# A nanobody against the Yushanvirus GTP binding protein

The surface this nanobody covers on the Yushanvirus GTP binding protein joins an aromatic helix face, a strand bearing arginines, and the loop beyond it. Structures and binding effects are all computed estimates, which experiments would have to confirm.

Target: MQEEFRIIIAGSRGFNVEQDFQFMCGWLDHLLRNKVAQGCRIIIICGKARGGDAAGETYAKLRGYDIEYYEPQWNIVTPDGKRVTNRRAGMERNEDMGRVANAAAVIWDGTSRGSEHMMRFMQREKKPVRVWRYLEGTLHSL

Starting binder: QVQLVESGGGLVQAGGSLRLSCAASGSISSSSNIGWYRQAPGKQRELVAAIIDGDYLLYADSVKGRFTLSRDNAKNTVYLQMNSLKPEDTAVYYCNVASFRDYWGQGTQVTVSS

Computed backbone of the complex, before any changes:
């Protein structure tokens, strides 16, 4: 049986420039090098936000890795039938992802609460977390 | 609180070498991103070299093969060895440590003459 390795790739919203994406891919390849060499089935755990591409999803497609999607449940119906916005949907999705993942790679601008929550959840679960802490506007000048 | 002090800049002829040092006066997490940035007159600050998440070395294409980033954890110091310097390497070089907060040094001038 092929061993599976599930990794979350979580990015801050400002990490979409082609050069930064290429550096991210190099870093992710580095992180995964041993699992790839061992012949593991790599599965990217994707927390795709509504209406946007995630850099992790694009990376998985470019490398031919499998993807498992976890979407936030933004709308809920209360017991009395009212439709309300679930303000915890992003955090609940992150926790669901963290429970199934073996590890997380997080690209963090130092301010994103969603990325911070993902890191803290994985740390509480005693699972590996690798972090690229980037400075907005500085990676574009290579 | 972390303070960063750069040293080792100066005037050097093209083809020469300099070694920049960045000494930290506080605890730096081994998982912090640590790097060197530079800013030439009239240009935006740009990344030169960084250690990502404690162990992944990243270099700007313009410096690959000429510059080497290293760290001495015992001295709480990060080094940038700059070889085969060119006039276009002339800039103020800044050390950065990024974690929950960003820390910057004051900068050190490197001037490469023809």
């Amino acid at each position: 049986m092929q061993e599976e390795f599930r990794i979350i790739i979580a990015g801050s919203r400002g990490f979409n420039v082609e050069q930064d994406f290429q550096f991210m891919c190099g870093w992710l390849d580095h992180l995964l090098r041993n699992k790839v060499a061992q012949g593991c089935r790599i599965i990217i755990i994707c927390g795709k936000a509504r209406g946007g591409d995630a850099a992790g999803e694009t990376y998985a497609k470019l490398r031919g890795y499998d993807i498992e999607y976890y979407e936030p449940q933004w709308n809920i119906v209360t017991p009395d039938g009212k439709r309300v916005t679930n303000r915890r949907a992003g955090m609940e999705r992150n926790e669901d992802m963290g429970r199934v993942a073996n590890a997380a790679a997080v690209i963090w601008d130092g301010t994103s609460r969603g990325s911070e929550h993902m890191m803290r959840f994985m740390q509480r679960e005693k699972k590996p977390v690798r972090v690229w802490r980037y400075l907005e506007g500085t990676l574009h000048s290579l | 609180q972390v303070q960063l002090v750069e040293s080792g800049g100066g005037l050097v002829q093209a083809g020469g070498s300099l070694r920049l040092s960045c000494a930290a006066s506080g605890s730096i997490s081994s998982s912090s991103n640590i790097g060197w940035y530079r800013q030439a007159p009239g240009k935006q600050r740009e990344l030169v070299a960084a250690i990502i998440d404690g162990d992944y070395l990243l270099y700007a294409d313009s410096v690959k093969g000429r510059f080497t980033l290293s760290r001495d954890n015992a001295k709480n110091t990060v080094y940038l060895q700059m070889n085969s310097l060119k006039p276009e390497d002339t800039a103020v070089y800044y050390c950065n440590v990024a974690s929950f907060r960003d820390y910057w040094g004051q900068g050190t001038q490197v001037t490469v003459s023809s």

Numbering is sequential along each chain rather than by an antibody scheme. Each round mutates the template, the best design so far, and is compared with it.

## CDR2 and the helix face

In round 1, D55Q with Y56R appears in the model to leave the binder far worse at binding. In CDR2, Asp55 forms a salt bridge with target Arg130, and Tyr56 lies against target Gly26, Trp27 and His30. The variant has no reliable pose. Trading an acid and a ring for more positive charge may suit this partly basic surface poorly, and the template stays.

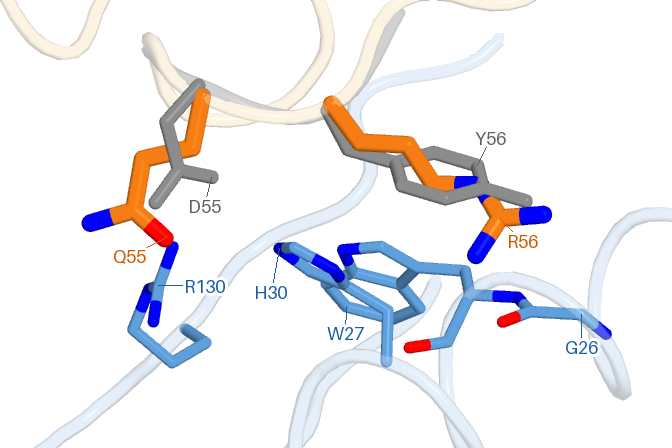
Y56R and D55Q overlaid on the earlier pose near target Gly26, Trp27, His30 and Arg130, with old side chains gray, new ones orange and target residues blue. These views use one predicted model apiece and draw its polar contacts as dashes; the description keeps to bonds found in a majority of the models.

## The strand edge

Given N33Y in round 2, the binder is predicted to bind worse. Asn33, in CDR1, hydrogen-bonds to the backbone of target Arg133, whereas the tyrosine variant finds no dependable placement. A rigid ring probably cannot stand in for the amide, and it is dropped.

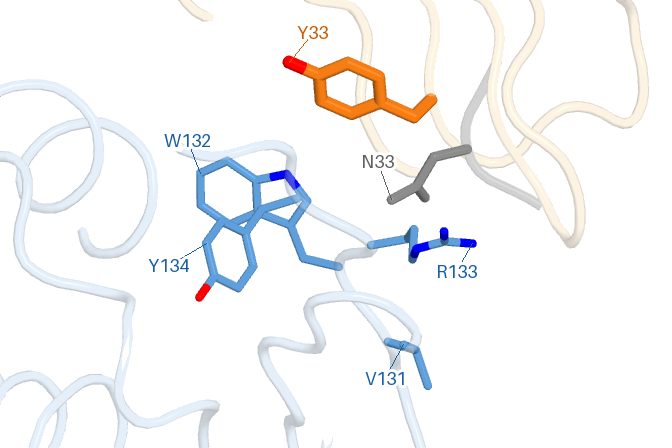
N33Y beside target Trp132, Arg133 and Tyr134.

In round 3, D53N with D102E renders the binder less sticky, by prediction. Asp53 in CDR2 pairs with target Arg130 and hydrogen-bonds to the Val131 backbone, while Asp102 in CDR3 pairs with target Arg133. One acid is neutralized and the other lengthened, and without a credible pose neither can be singled out. Both are set aside.

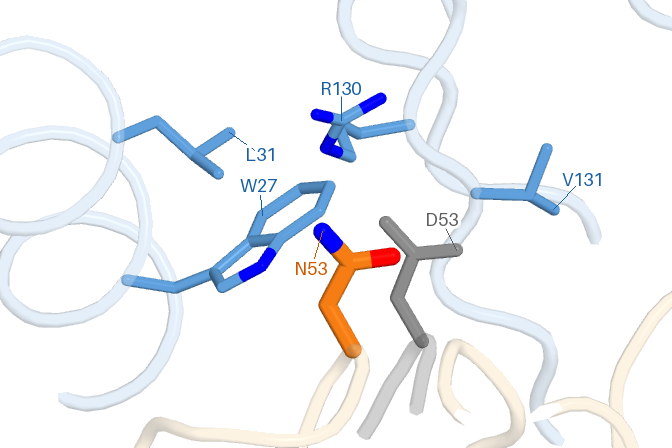
D53N among target Trp27, Leu31, Arg130 and Val131.

In round 4, S30N with N33Q appears to improve modelled binding. Binder position 30, in CDR1, makes no lasting contact either way. Gln33 keeps the hydrogen bond to the target Arg133 backbone and also rests against that residue. The longer amide is the plausible source of the gain, though it is not tested alone. Both mutations enter the template.

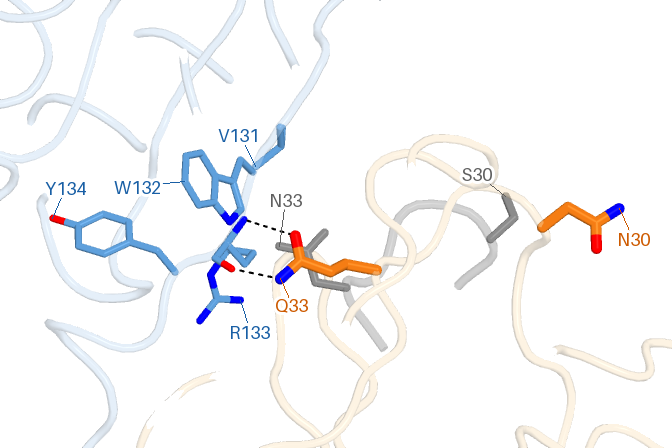
N33Q and S30N, with target Trp132, Arg133 and Tyr134.

With Q33L and D53M in round 5, the binder is expected to bind far worse. Both original side chains hydrogen-bond to the target strand's backbone, and Asp53 also pairs with target Arg130. No trustworthy pose emerges, perhaps because hydrophobic replacements leave those polar groups without partners. Neither is kept.

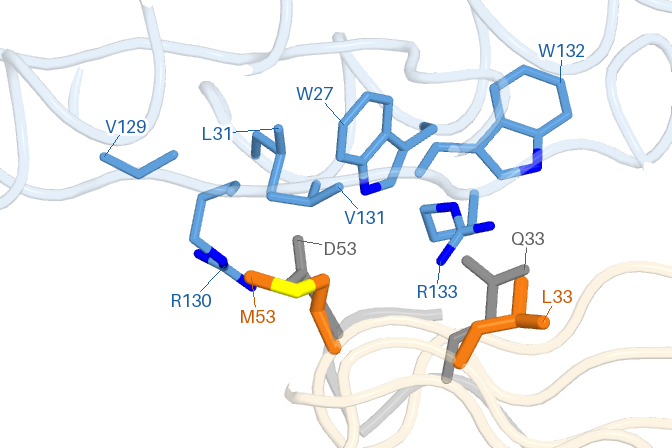
D53M and Q33L overlaid on the earlier pose near target Arg130, Val131 and Arg133.

## The aromatic patch and its borders

In round 6, I52L with Y59G renders the binder about as sticky as before in the model. In CDR2, leucine covers target Trp27 and Trp132 as isoleucine does. Tyr59 only grazes target Phe23, while Gly59 makes a main-chain hydrogen bond with target His140. The pose shifts, pairing binder Asp55 with target Arg33 but parting binder Trp104 from target Leu135. Gains and losses may cancel, and the template stands.

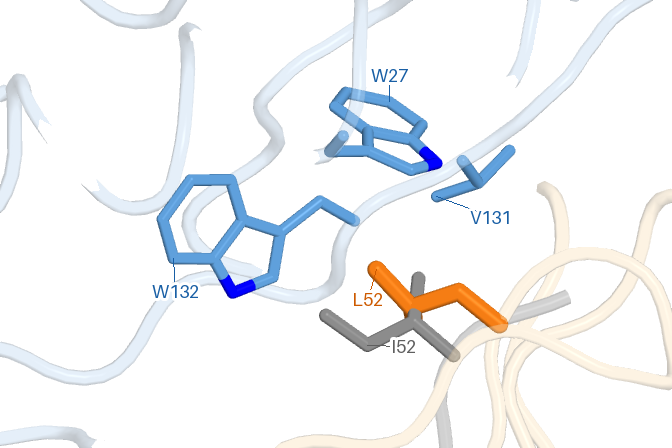
I52L beside target Trp27, Val131 and Trp132.

In round 7, R101K appears to leave modelled binding essentially unchanged. Either basic side chain at this CDR3 position merely brushes target Arg133, so little seems to be at stake. Arg101 stays.

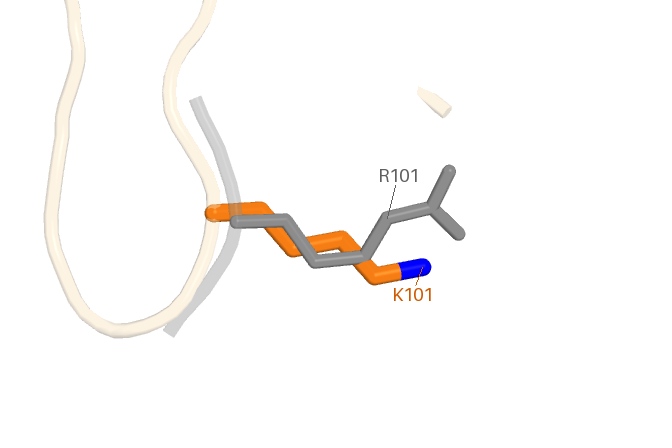
R101K, with no target residue near enough to be drawn.

Given D55A and Y56R in round 8, the binder is predicted to bind far worse. In this template Asp55 hydrogen-bonds to target His30, and Tyr56 both packs against the helix and bonds to the backbone of target Gly26 and Trp27. The variant cannot be placed reliably and is discarded. Arg56, shared with round 1, is a suspect, although position 55 changes both times.

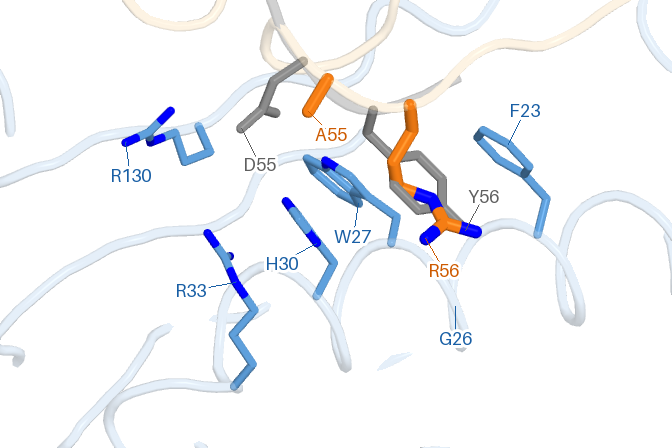
Y56R and D55A near target Gly26, Trp27, His30 and Arg33.

In round 9, D53Y renders the binder far less sticky, by prediction. Aspartate's salt bridge to target Arg130 and hydrogen bond to the Val131 backbone give way to an unresolved pose. The ring is probably too large for this spot between helix and strand, and Asp53 remains.

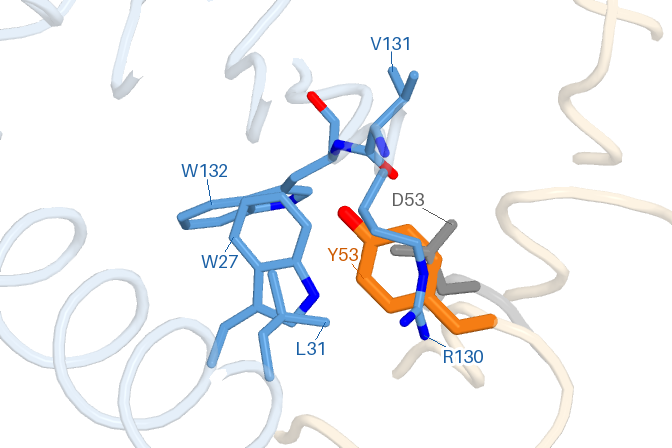
D53Y overlaid on the earlier pose among target Trp27, Leu31, Arg130 and Val131.

In round 10, I52L with L58G appears to leave the binder far better at binding in the model. Leu58, in CDR2, packs on target Phe23 and Trp132, whereas glycine scarcely reaches Phe23. The binder shifts so that Leu52 meets Phe23 as well as target Trp27 and Trp132, and framework Leu47 also settles on Phe23. The salt bridge from Asp53 to target Arg130 is lost, as is Phe100's contact with target Met119.

Since I52L brings no predicted gain alongside Y59G, the space opened at position 58 may be what lets the leucines seat on the aromatic patch. Neither mutation is tested alone, and both join the template.

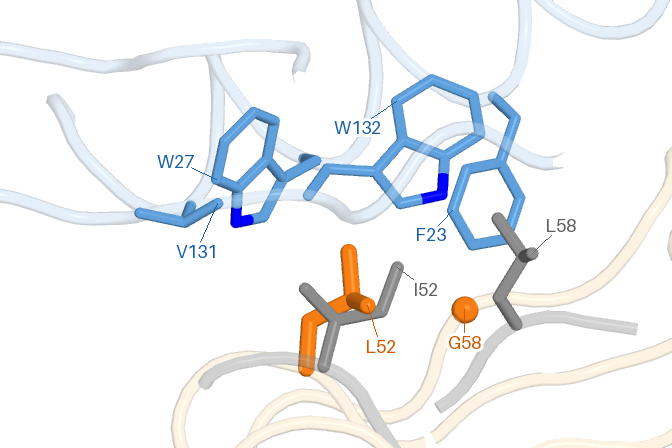
I52L and L58G with target Phe23, Trp27 and Trp132.

With Q33F and Y56F in round 11, the binder is expected to bind far worse. Phenylalanine side chains can reproduce neither Gln33's hydrogen bond to the target Arg133 backbone nor Tyr56's to the target Gly26 backbone. That may explain the lack of a convincing pose, and the pair is rejected.

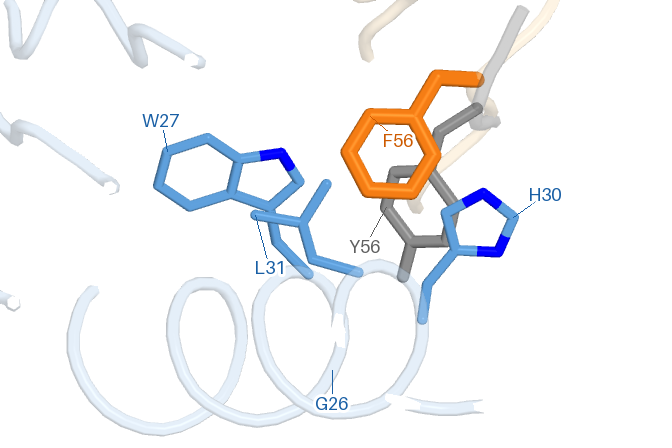
Y56F overlaid on the earlier pose beside target Gly26, Trp27 and His30.

## The CDR2 turn and the CDR3 flank

In round 12, D55G renders the binder stickier in the model. Both residues only skim target His30, so the effect seems indirect. Binder Asp53 regains its bonds to target Arg130 and the Val131 backbone, and now bonds to target Trp27 through its main chain. Hydrogen bonds from Tyr56 to target Gly26 and from Ser99 to target Arg133 disappear. Glycine may let the turn relax into a better fit, and it is carried forward.

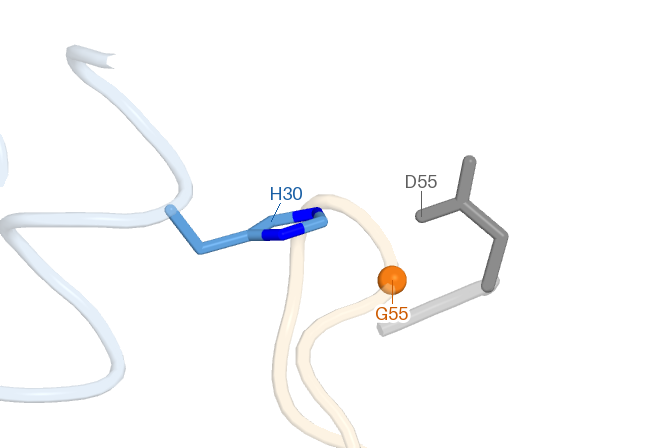
D55G next to target His30.

In round 13, G54V with F100W appears to make modelled binding far worse. Val54 keeps glycine's main-chain bond to target His30 and adds packing on target Leu31 and Arg130. In CDR3, Phe100 packs on target Trp108 and Met119 and bonds through its backbone to target Arg133, but tryptophan lies on Met119 and Arg120 instead. The binder moves, drawing Leu47 off target Phe23. Added bulk at either site could be responsible, and neither mutation is retained.

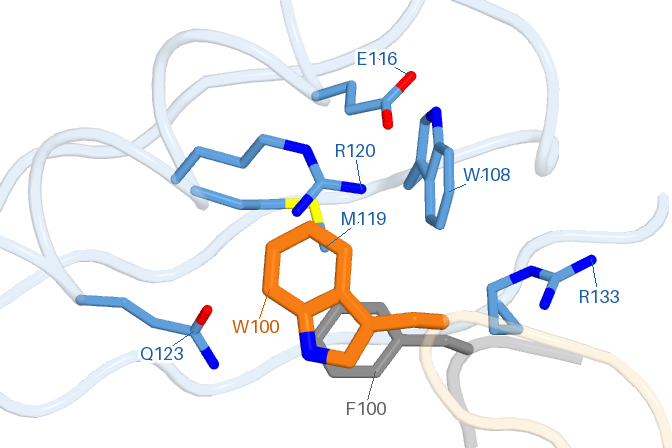
F100W near target Trp108, Met119, Arg120 and Arg133.

Given L52A and G55K in round 14, the binder is predicted to bind far worse. Ala52 still touches target Trp132 but loses Trp27, and Lys55 brings positive charge close to target Arg33, where glycine has none. The pose shifts, and Asp53 loses its hydrogen bonds to target Trp27 and Val131. Thinner packing and repulsion may both contribute, and the template holds.

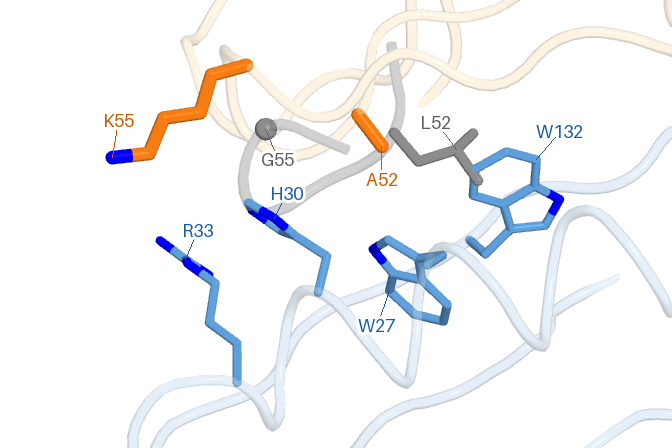
L52A and G55K with target Trp27, His30, Arg33 and Trp132.

In round 15, Y59A with F100L renders the binder far less sticky, by prediction. Tyr59 lightly touches target Gln19 and Phe23, while in the shifted pose Ala59 meets target His140 and Leu142. Leu100 keeps target Trp108 but gives up Met119 and the backbone bond to Arg133. Leucine may fill this site too poorly, though its effect is not isolated. Both are dropped.

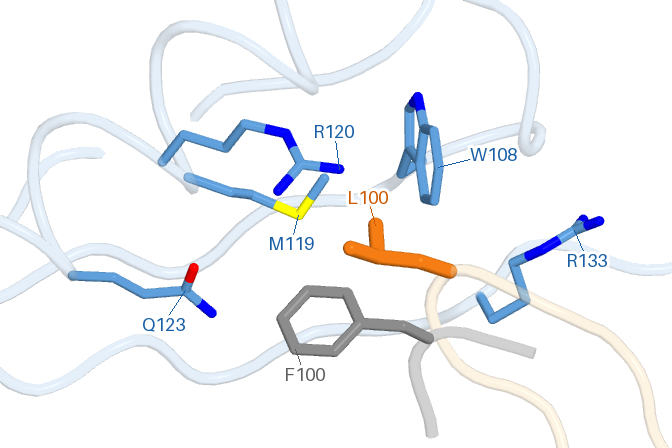
F100L near target Trp108, Met119 and Arg133.

## Between helix and strand

In round 16, Y56F alone appears to worsen modelled binding. Phenylalanine keeps tyrosine's packing on target Gly26, Trp27 and His30 and adds Phe23. Tyr56 shows no steady hydrogen bond in this template, so the contacts do not explain the decline. Tyrosine stays.

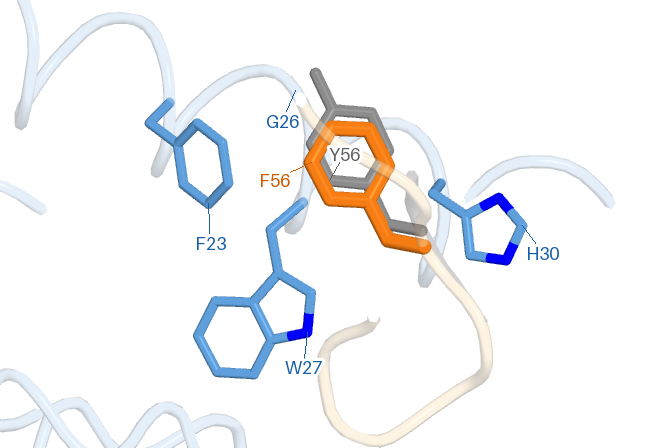
Y56F against target Phe23, Gly26, Trp27 and His30.

With D53P and D102T in round 17, the binder is expected to bind about the same. Pro53 preserves the main-chain bond to target Trp27 and the packing on Arg130 and Val131, but not aspartate's polar side-chain contacts. Thr102 exchanges a salt bridge with target Arg133 for a hydrogen bond. As the pose shifts, binder Ser31 bonds to target Arg130 and Tyr59 to target His140, while framework packing on target Phe23 and Leu135 is lost. The new bonds may compensate for the losses, and the template is unchanged.

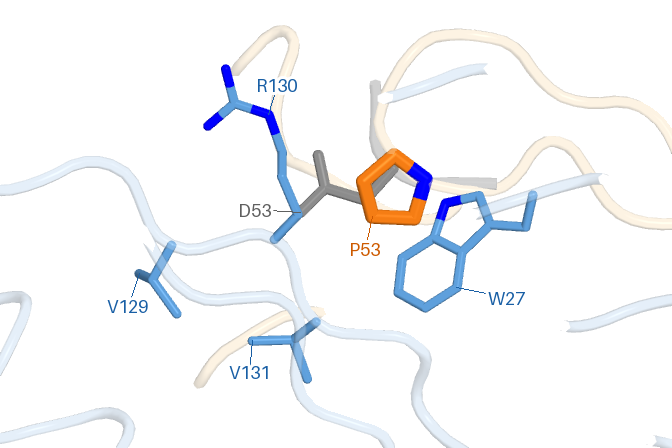
D53P beside target Trp27, Arg130 and Val131.

## The assembled interface

The best design overall is the template from round 12, carrying S30N, N33Q, I52L, D55G and L58G. It has a confidently modelled interface and is predicted to bind far better than the starting nanobody.

Final binder: QVQLVESGGGLVQAGGSLRLSCAASGSISNSSQIGWYRQAPGKQRELVAAILDGGYLGYADSVKGRFTLSRDNAKNTVYLQMNSLKPEDTAVYYCNVASFRDYWGQGTQVTVSS

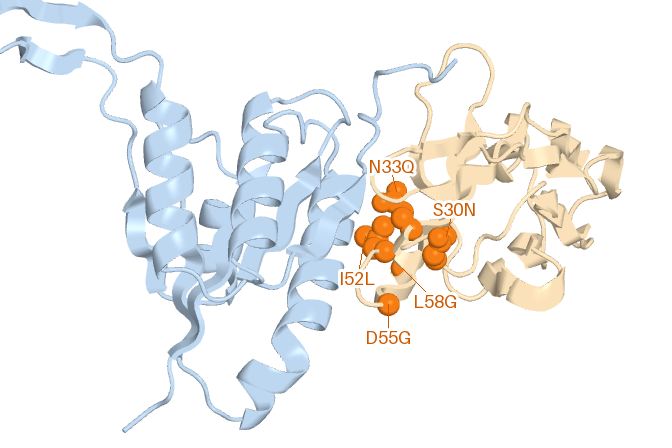
The final complex, with the target pale blue, the binder pale orange and side chains that differ from the start as orange spheres.

The predictions favor aliphatic cover for the target's aromatic patch, with binder Leu52 on Trp27 and Trp132, Leu47 on Phe23, and glycine at 58 apparently making room. Against the helix they favor tyrosine at 56, preceded by a turn with glycines at 54 and 55.

Along the target strand they favor glutamine at 33 to bond with the Arg133 backbone, and compact residues at 53 and 102. Aspartates there pair with target Arg130 and Arg133, although proline and threonine together do about as well in the model. Phenylalanine at 100 spans target Trp108 and Met119, while binder Tyr37, Arg45 and Trp104 cover target Leu135.

The models argue against rings or hydrophobic residues at 33, bulk at 53, and loss of the hydroxyl at 56. On evidence from paired mutations only, they also disfavor positive charge at 55 or 56, shrinking Leu52, and resizing Phe100.